Scientist: The target is SfmF, a fimbrial-like adhesin protein from Enterobacterales, and the binder is a nanobody.

Target sequence, possibly a single domain: MNTLLKHSSLALLIMTAGYNAAMAAVNINITGRVIASPCEVNNNLSNLDVNLGQNIQASTLAAAGAGTTPTPFNLELKSCPVGTDNVKVTFTGTAAAAPQTDMYMNTGVATPLAVELSSGSTILGNNSSLTQPVLSDRSVTYALSARAVTSTGNVTTGSIAAVVQADFTYN

Starting nanobody: DVQLQASGGGSVQAGGSLRLSCVASQNLDNNVPVGWYRQVPGSQRERVALIFGSKTEYAGSVEGRFTISRDNAKNSIYLQMNNLKPEDSAVYYCRAFSSEEYWGQGTQVTVSS

Computed backbone of the complex, before any changes:
């Protein structure tokens, strides 16, 4: 009885079944750590999806330092209990290579580029954070933007993908 | 991180007015909430005013008497305090909401009856 051949066949099936590629999108997976009384995060959705565009022209990213138009989006908390006055979000992800270490690595096919997360003029790289007050309606809003940025230009066609984890600290 | 310095405090008679100023060490924009807080010795700091984009909020005890404003070109935040009362006497601090909490030195407001 040759059980080793069965394990070899199973290993090949696992390798082929494991391929998953993100196409033309930026995904933000939001997680939380509860320290004080928590708020309702992102309408109880586990993902906040940000699409930078399906039709980004290669000419937009031809020059060194070029970037796409920022795509605005909100990360919202609601129903914050009385006693929760501020909420800190901490962003984590894979930093892009120098010189874009304040941005996130693109895991899609288009290269060379990185994904920039920002709030206004503040760039939100790996291990960055923001603190926002709880408003009188018991809500918190992080007004964010994402864009693709190239250090060297001449970006090849393909997908853009990055995953940024958000952790919350309630105060 | 953002450093803030409050100024413009002083002594005033009840019913008087003061204008507090706060200068930030870095550029601010409308996405950065900014606020004024006050503290009486032995108490926690209380938020008295907040501005975030086009929204303003005030503590009930100061609404109608205090006005928060910002001038992003000067990296400055202001608190106009009118019709001051003895219970408004406190150390006043300004805050911009960034990653870290920094209060700096406050400015003393003393309102005499």
């Amino acid at each position: 009885m040759n059980t080793l051949l069965k394990h070899s066949s199973l290993a090949l099936l696992i390798m082929t079944a494991g391929y998953n590629a993100a196409m033309a999108a930026v995904n933000i997976n939001i997680t939380g750590r509860v320290i004080a009384s928590p708020c309702e995060v992102n309408n109880n959705l586990s993902n906040l999806d940000v699409n930078l565009g399906q039709n980004i022209q290669a000419s937009t990213l031809a020059a060194a330092g070029a970037g796409t138009t920022p795509t605005p989006f909100n990360l919202e908390l609601k129903s914050c209990p009385v006693g929760t006055d501020n909420v800190k979000v901490t962003f984590t992800g894979t930093a892009a290579a120098a010189p874009q270490t304040d941005m996130y690595m693109n895991t899609g096919v288009a290269t060379p580029l990185a994904v920039e997360l920002s709030s206004g003029s503040t760039i939100l790289g790996n291990n960055s954070s923001l603190t926002q007050p709880v408003l009188s309606d018991r809500s918190v809003t992080y007004a964010l933007s994402a864009r693709a940025v190239t250090s060297t230009g001449n970006v090849t066609t393909g997908s853009i993908a990055a995953v940024v984890q958000a952790d919350f600290t309630y105060n | 991180d953002v450093q803030l310095q409050a100024s413009g405090g002083g002594s005033v008679q009840a019913g008087g007015s003061l204008r507090l100023s706060c200068v930030a060490s870095q550029n601010l924009d409308n996405n950065v909430p900014v606020g004024w807080y006050r503290q009486v010795p032995g108490s926690q700091r209380e938020r008295v005013a907040l501005i975030f984009g086009s929204k303003t909020e005030y503590a009930g005890s100061v609404e109608g008497r205090f006005t928060i404003s910002r001038d992003n070109a000067k990296n400055s935040i202001y608190l106009q305090m009118n019709n001051l009362k003895p219970e408004d006497s406190a150390v006043y601090y300004c805050r911009a909401f960034s990653s870290e909490e920094y209060w700096g030195q406050g400015t003393q407001v003393t309102v005499s009856s």

Where does the nanobody sit?

Colleague: Along the target's strand from S129 to P133 and the neighbouring loops around S121 and S136. All structures and outcomes here are computed, not measured. Numbering runs sequentially along each chain, without an antibody scheme.

The nanobody's P33, L50 and F97 gather around the target's P133. Its D29 hydrogen-bonds to the target's S121, R47 to the backbone of V134, and E57 to S136, while S98 pairs backbone to backbone with T131.

Scientist: The first trial replaces a residue in each CDR: P33K/F52Y/S99R. Can it out-bind the starting design?

Colleague: No, it is predicted to fall far short. In CDR1, P33 rests against the target's Q132 and P133, while F52 in CDR2 and S99 in CDR3 only graze the surface. The variant has no reliable pose. Long, positively charged side chains may suit this mostly uncharged patch poorly, but no single replacement can be blamed.

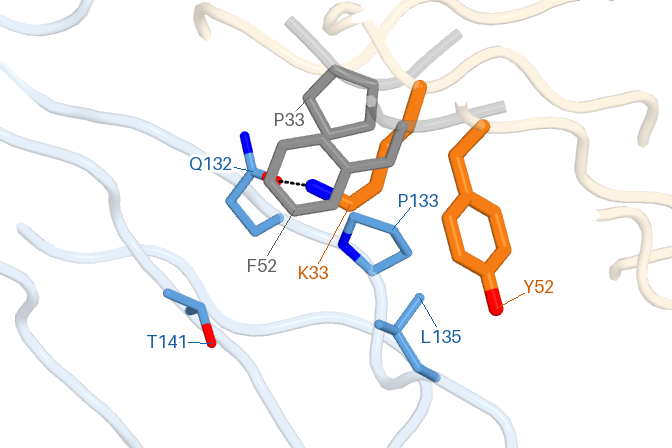
P33K and F52Y near the target's Q132, P133, L135 and T141, with old side chains gray, new ones orange and target residues blue. Each close-up shows one of several predicted models, with close polar atoms joined by dashes; some don't hold up in repeat predictions, and the text doesn't count them.

Scientist: How does N31W/E57D/S98P alter the interaction?

Colleague: The predicted interaction is diminished. In CDR1, W31 turns a glancing touch into packing on the target's A143, and in CDR2, D57 keeps glutamate's contacts with L135 and S136. However, P98 loses the backbone bond to the target's T131, and F97 slips off that residue too. Proline has no backbone NH to donate, which may contribute.

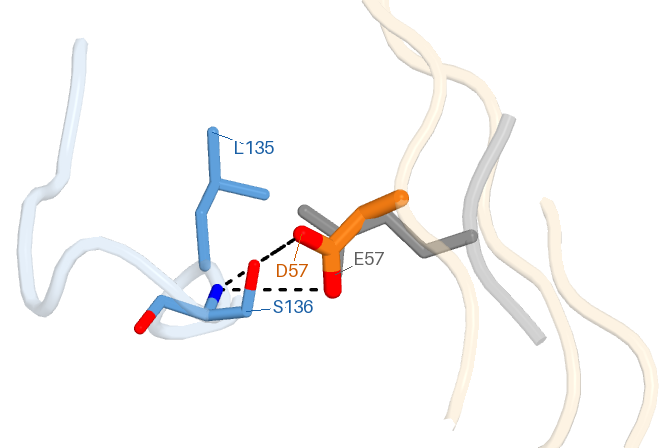
E57D beside the target's L135 and S136.

Scientist: Does E57L undermine what the running best, still the starting design, does well?

Colleague: Yes, severely, in the prediction. E57 packs against the target's L135 and S136 and hydrogen-bonds to both the backbone and side chain of S136. Leucine's side chain cannot make those bonds, and no dependable pose emerges. That suggests this position needs more than nonpolar packing.

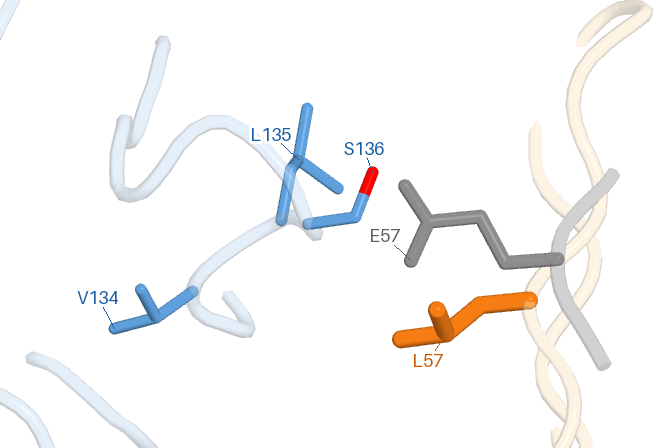
E57L beside the target's V134, L135 and S136.

Scientist: I only have budget for variants that improve binding. Does P33Y qualify?

Colleague: It qualifies; predicted binding goes up. Tyrosine keeps proline's packing on the target's Q132 and P133 and also reaches L135, plausibly through its broader ring. Elsewhere, N31 settles against the target's S119, R95 in CDR3 forms a salt bridge with D85, and the backbone of S99 bonds to T131. This becomes the running best.

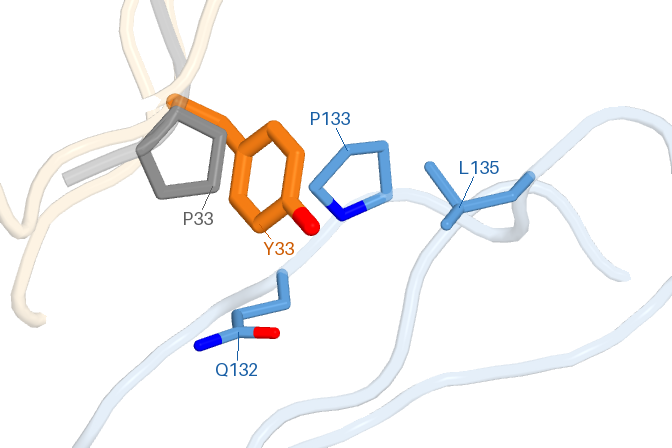
P33Y with the target's Q132, P133 and L135.

Scientist: Can Y33L/E57N out-bind the running best?

Colleague: No, its predicted binding is far weaker. Y33 covers the target's Q132, P133 and L135, and E57 holds S136, but with both replaced the nanobody has no trustworthy placement. Leucine lacks the ring, and asparagine is shorter than glutamate and uncharged. Either could matter.

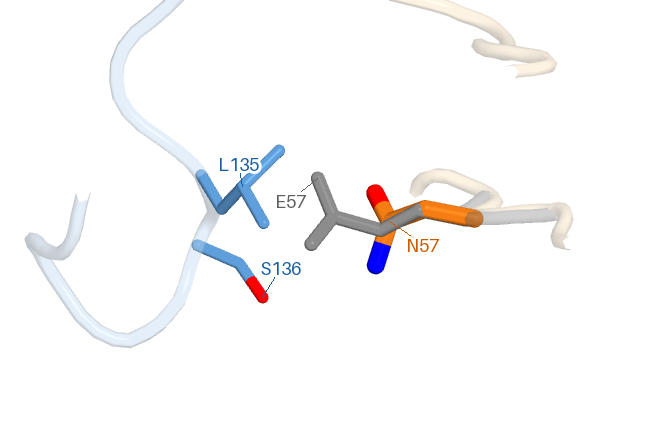
E57N near the target's L135 and S136, with the variant laid onto the earlier design's pose.

Scientist: What does Y33E/L50I/S99F do to the interaction?

Colleague: It is greatly diminished in the model. Y33 and CDR2's L50 both lean on the target's P133, and the backbone of S99 bonds to S129 and T131. The variant yields no convincing pose. A charge beside the nonpolar P133, altered branching at 50 and added bulk at 99 are all possible causes.

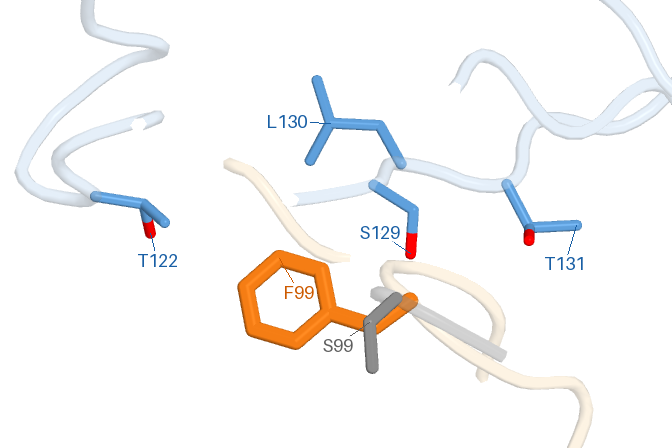
S99F near the target's T122, S129, L130 and T131, with the variant laid onto the earlier design's pose.

Scientist: Does V34M/S99D/E100D undermine the running best?

Colleague: No, it is predicted to build on it, and all three replacements carry forward. Position 34 in CDR1 makes no lasting target contact as valine or methionine. In CDR3, D99 keeps the backbone bonds to the target's S129 and T131, and the shorter D100 keeps the salt bridge with K88. The neighbouring E101 gains a hydrogen bond to the target's N86. The loop may sit better, but the credit cannot be divided.

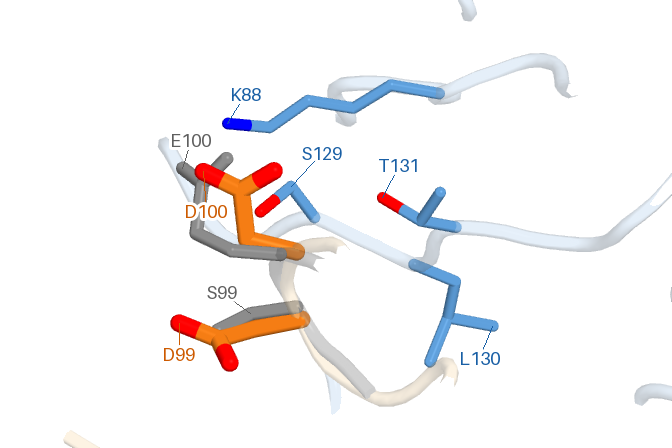
S99D and E100D with the target's K88, S129, L130 and T131.

Scientist: Does S98D earn a place in my budget?

Colleague: It doesn't; predicted binding drops sharply. The backbone pairing with the target's T131 survives, but R95 loses its salt bridge to D85, and E101 moves away from that like-charged target residue. Another acid beside the nanobody's D99, D100 and E101 may distort CDR3, though the contacts at 98 itself don't explain the drop.

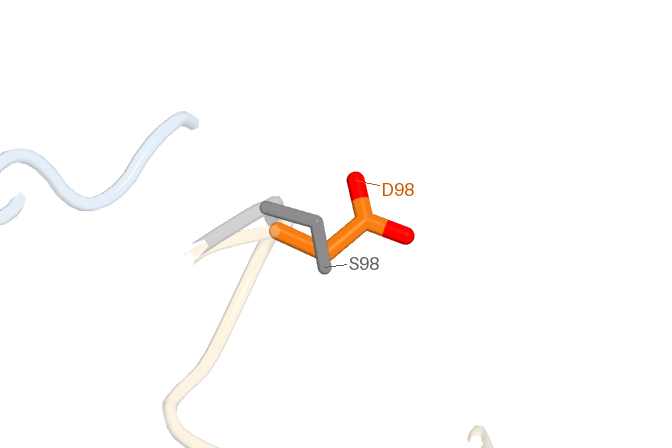
S98D, with no target residue close enough to be drawn.

Scientist: Can S98E/D99L out-bind the running best?

Colleague: No, it falls well short in the prediction. E98 still pairs with the target's T131, but L99 trades the backbone bonds to S129 and T131 for packing on T122. The salt bridges from R95 to the target's D85 and from D100 to K88 disappear, as does N31's packing on G120. One nonpolar contact seems poor compensation for that polar network.

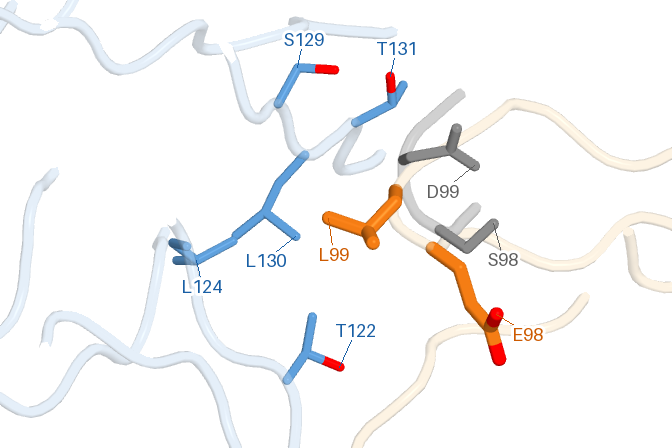
D99L and S98E with the target's T122, L124, S129, L130 and T131.

Scientist: How does E57F/D99Q change the interaction?

Colleague: The predicted interaction is much weaker, with no settled pose. Glutamine could in principle keep D99's backbone bonds to the target's S129 and T131, but phenylalanine cannot reproduce E57's hydrogen bonds to S136. That echoes E57L, although this trial doesn't separate the replacements.

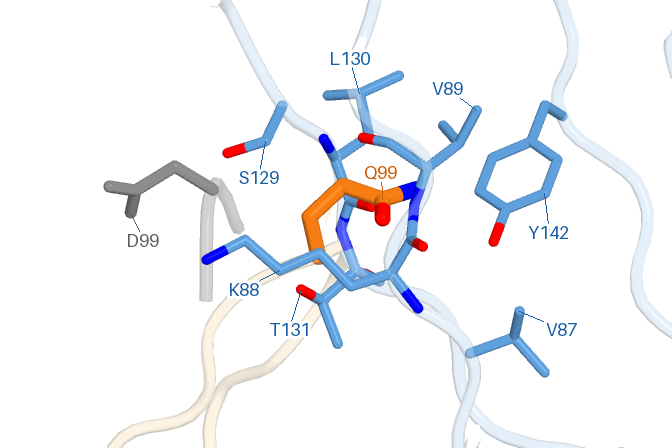
D99Q near the target's K88, S129, L130 and T131, with the variant laid onto the earlier design's pose.

Scientist: Does R95T/D99H undermine what the running best does well?

Colleague: Yes, the prediction says it does. H99 keeps the backbone bonds to the target's S129 and T131. Threonine at 95, short and neutral, loses the salt bridge with the target's D85 and makes no steady contact instead. That is the likelier cost, even though E101 no longer sits close to D85's like charge.

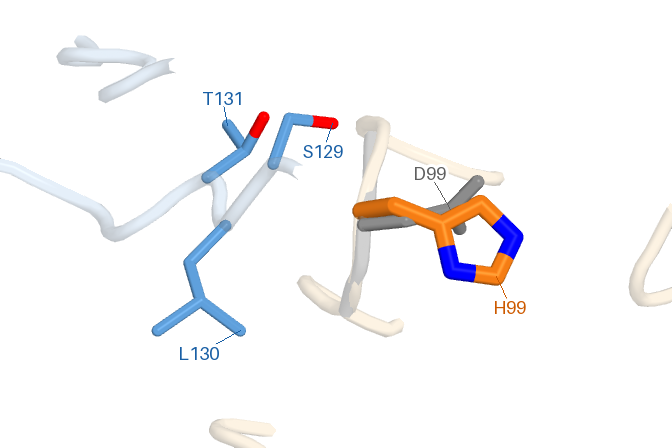
D99H with the target's S129, L130 and T131.

Scientist: With my budget limited to improvements, does F97Y/S98Q/D99L qualify?

Colleague: It doesn't; computed binding goes down steeply. F97 lies against the target's N86, T131, Q132 and P133, while the backbones of 98 and 99 fasten CDR3 to the strand. Changing all three leaves no credible pose. Their combined extra bulk may disturb that close fit.

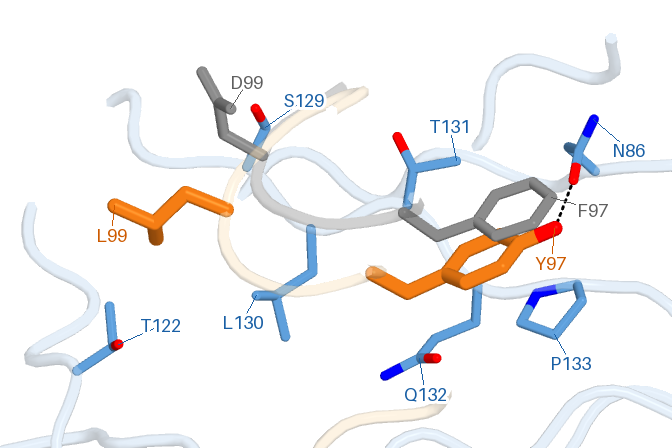
F97Y and D99L near the target's N86, T122 and S129 through P133.

Scientist: Can Y33P/F52I out-bind the running best?

Colleague: Yes, it is predicted to, and it becomes the running best. The restored proline packs on the target's Q132 and P133 but gives up L135. I52 brushes the target's P133 and L135, where F52 had no steady contact. Meanwhile, N31 leaves the target's G120 and D99 loses its bond to S129. These contacts don't explain the gain. Since tyrosine beat proline earlier, the better choice at 33 may depend on its neighbours.

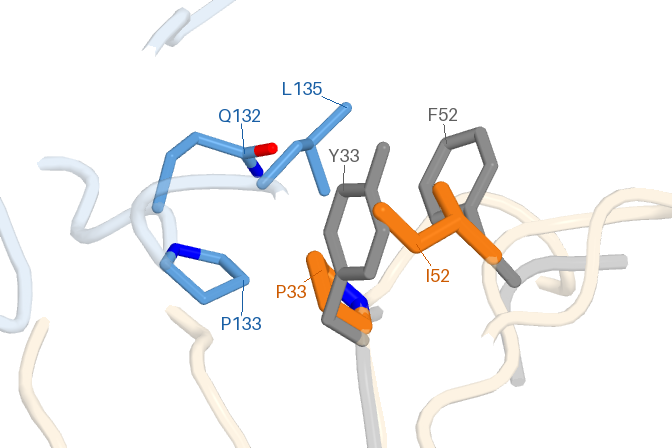
Y33P and F52I with the target's Q132, P133 and L135.

Scientist: What effect does E101D have on the interaction?

Colleague: It leaves predicted binding about the same. The shorter CDR3 acid loses the hydrogen bond to the target's N86 and only skims N86 and T131, while F97 comes off Q132. Those contacts appear dispensable here. Without a gain, E101 stays.

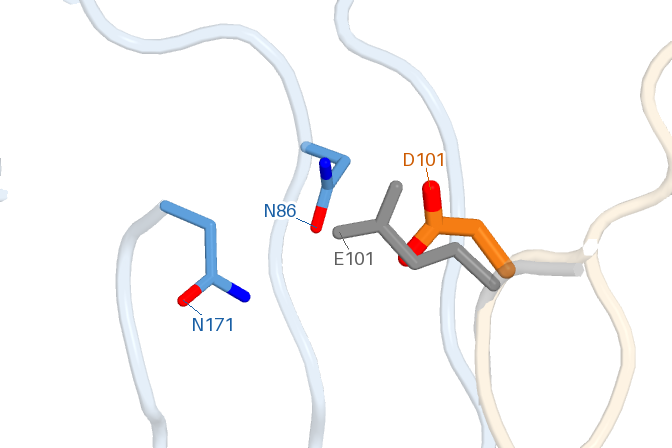
E101D near the target's N86 and N171.

Scientist: Does P33L undermine the running best?

Colleague: Yes, and the predicted loss is large. Leucine keeps the packing on the target's P133 but loses Q132, and F97 loses N86, although D99 regains its backbone bond to S129. Proline and tyrosine both cover the target's Q132 and P133 together, so shape seems to matter more than hydrophobicity alone.

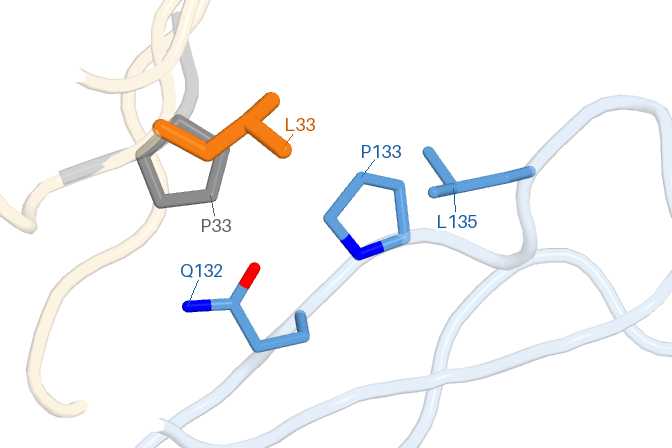
P33L with the target's Q132, P133 and L135.

Scientist: Is L50M/F97Y/D100H worth my budget?

Colleague: It isn't; modelled binding falls heavily. M50 still packs on the target's P133, but Y97 loses Q132, and H100 gives up the salt bridge with K88 for a faint touch on T131. The framework's R47 gains a salt bridge and hydrogen bond with the target's D85, and D99 bonds to S129 again, yet these don't compensate. Losing the acid opposite K88 is one plausible cause.

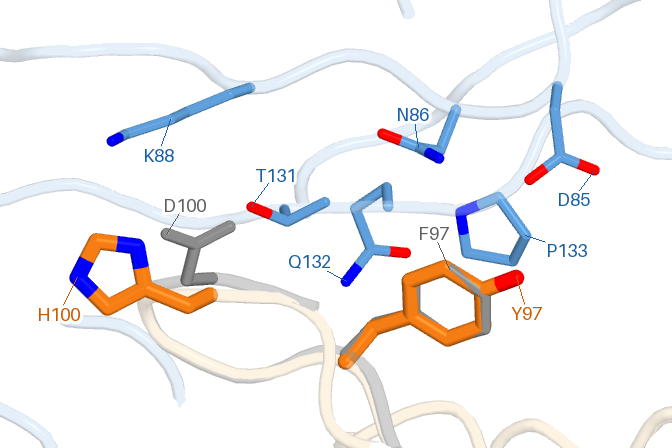
F97Y and D100H with the target's D85, N86, K88, T131, Q132 and P133.

Scientist: Can F97Y/S98T/D100Y out-bind the running best?

Colleague: No, it is predicted to fall short. T98 preserves the backbone pairing with the target's T131, but Y97 again misses Q132, and E101 loses its bond to N86. Y100 only grazes the target's T131 and has no charge to offer K88. This again points toward an acid at 100, though both trials that remove it also carry F97Y.

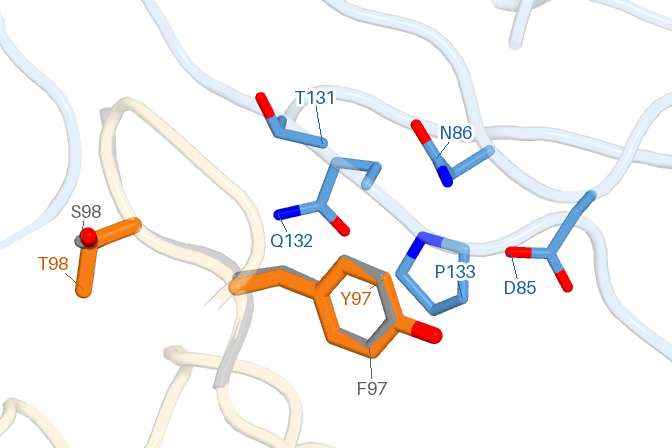
F97Y and S98T with the target's D85, N86, T131, Q132 and P133.

Scientist: Which design is best overall?

Colleague: The one from the Y33P/F52I trial, which differs from the start by V34M/F52I/S99D/E100D. Its predicted binding is far better than the starting design's, and its interface is modelled with confidence.

Final sequence: DVQLQASGGGSVQAGGSLRLSCVASQNLDNNVPMGWYRQVPGSQRERVALIIGSKTEYAGSVEGRFTISRDNAKNSIYLQMNNLKPEDSAVYYCRAFSDDEYWGQGTQVTVSS

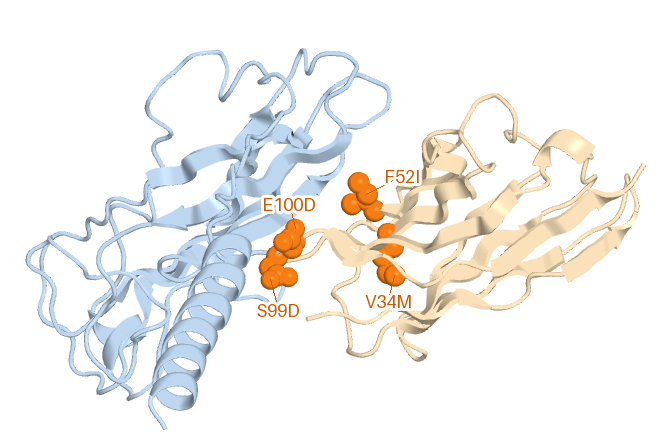
The whole final complex, with the target pale blue, the binder pale orange and side chains that differ from the start as orange spheres.

Scientist: So what does this target want from a binder?

Colleague: The predictions favor a close-fitting core around the target's Q132 and P133, built from the nanobody's F97, L50 and a ring at 33, either proline or tyrosine depending on context. They favor glutamate at 57 to hydrogen-bond with the target's S136, and a small, neutral serine at 98, whose backbone joins that of D99 in holding T131.

Around that core, they favor complementary charges: R95 opposite the target's D85, and an acid at 100 opposite K88. Either acid serves at 101. D29, N31 and R47 add hydrogen bonds to the target's S121, S119 and V134 respectively, though none is tested alone.

The clearest things to avoid are leucine at 33 or 57 and aspartate at 98, each predicted to be very costly by itself. Proline at 98, tyrosine at 97 and loss of the charge at 95 or 100 also look unfavorable, but that evidence comes only from combined replacements.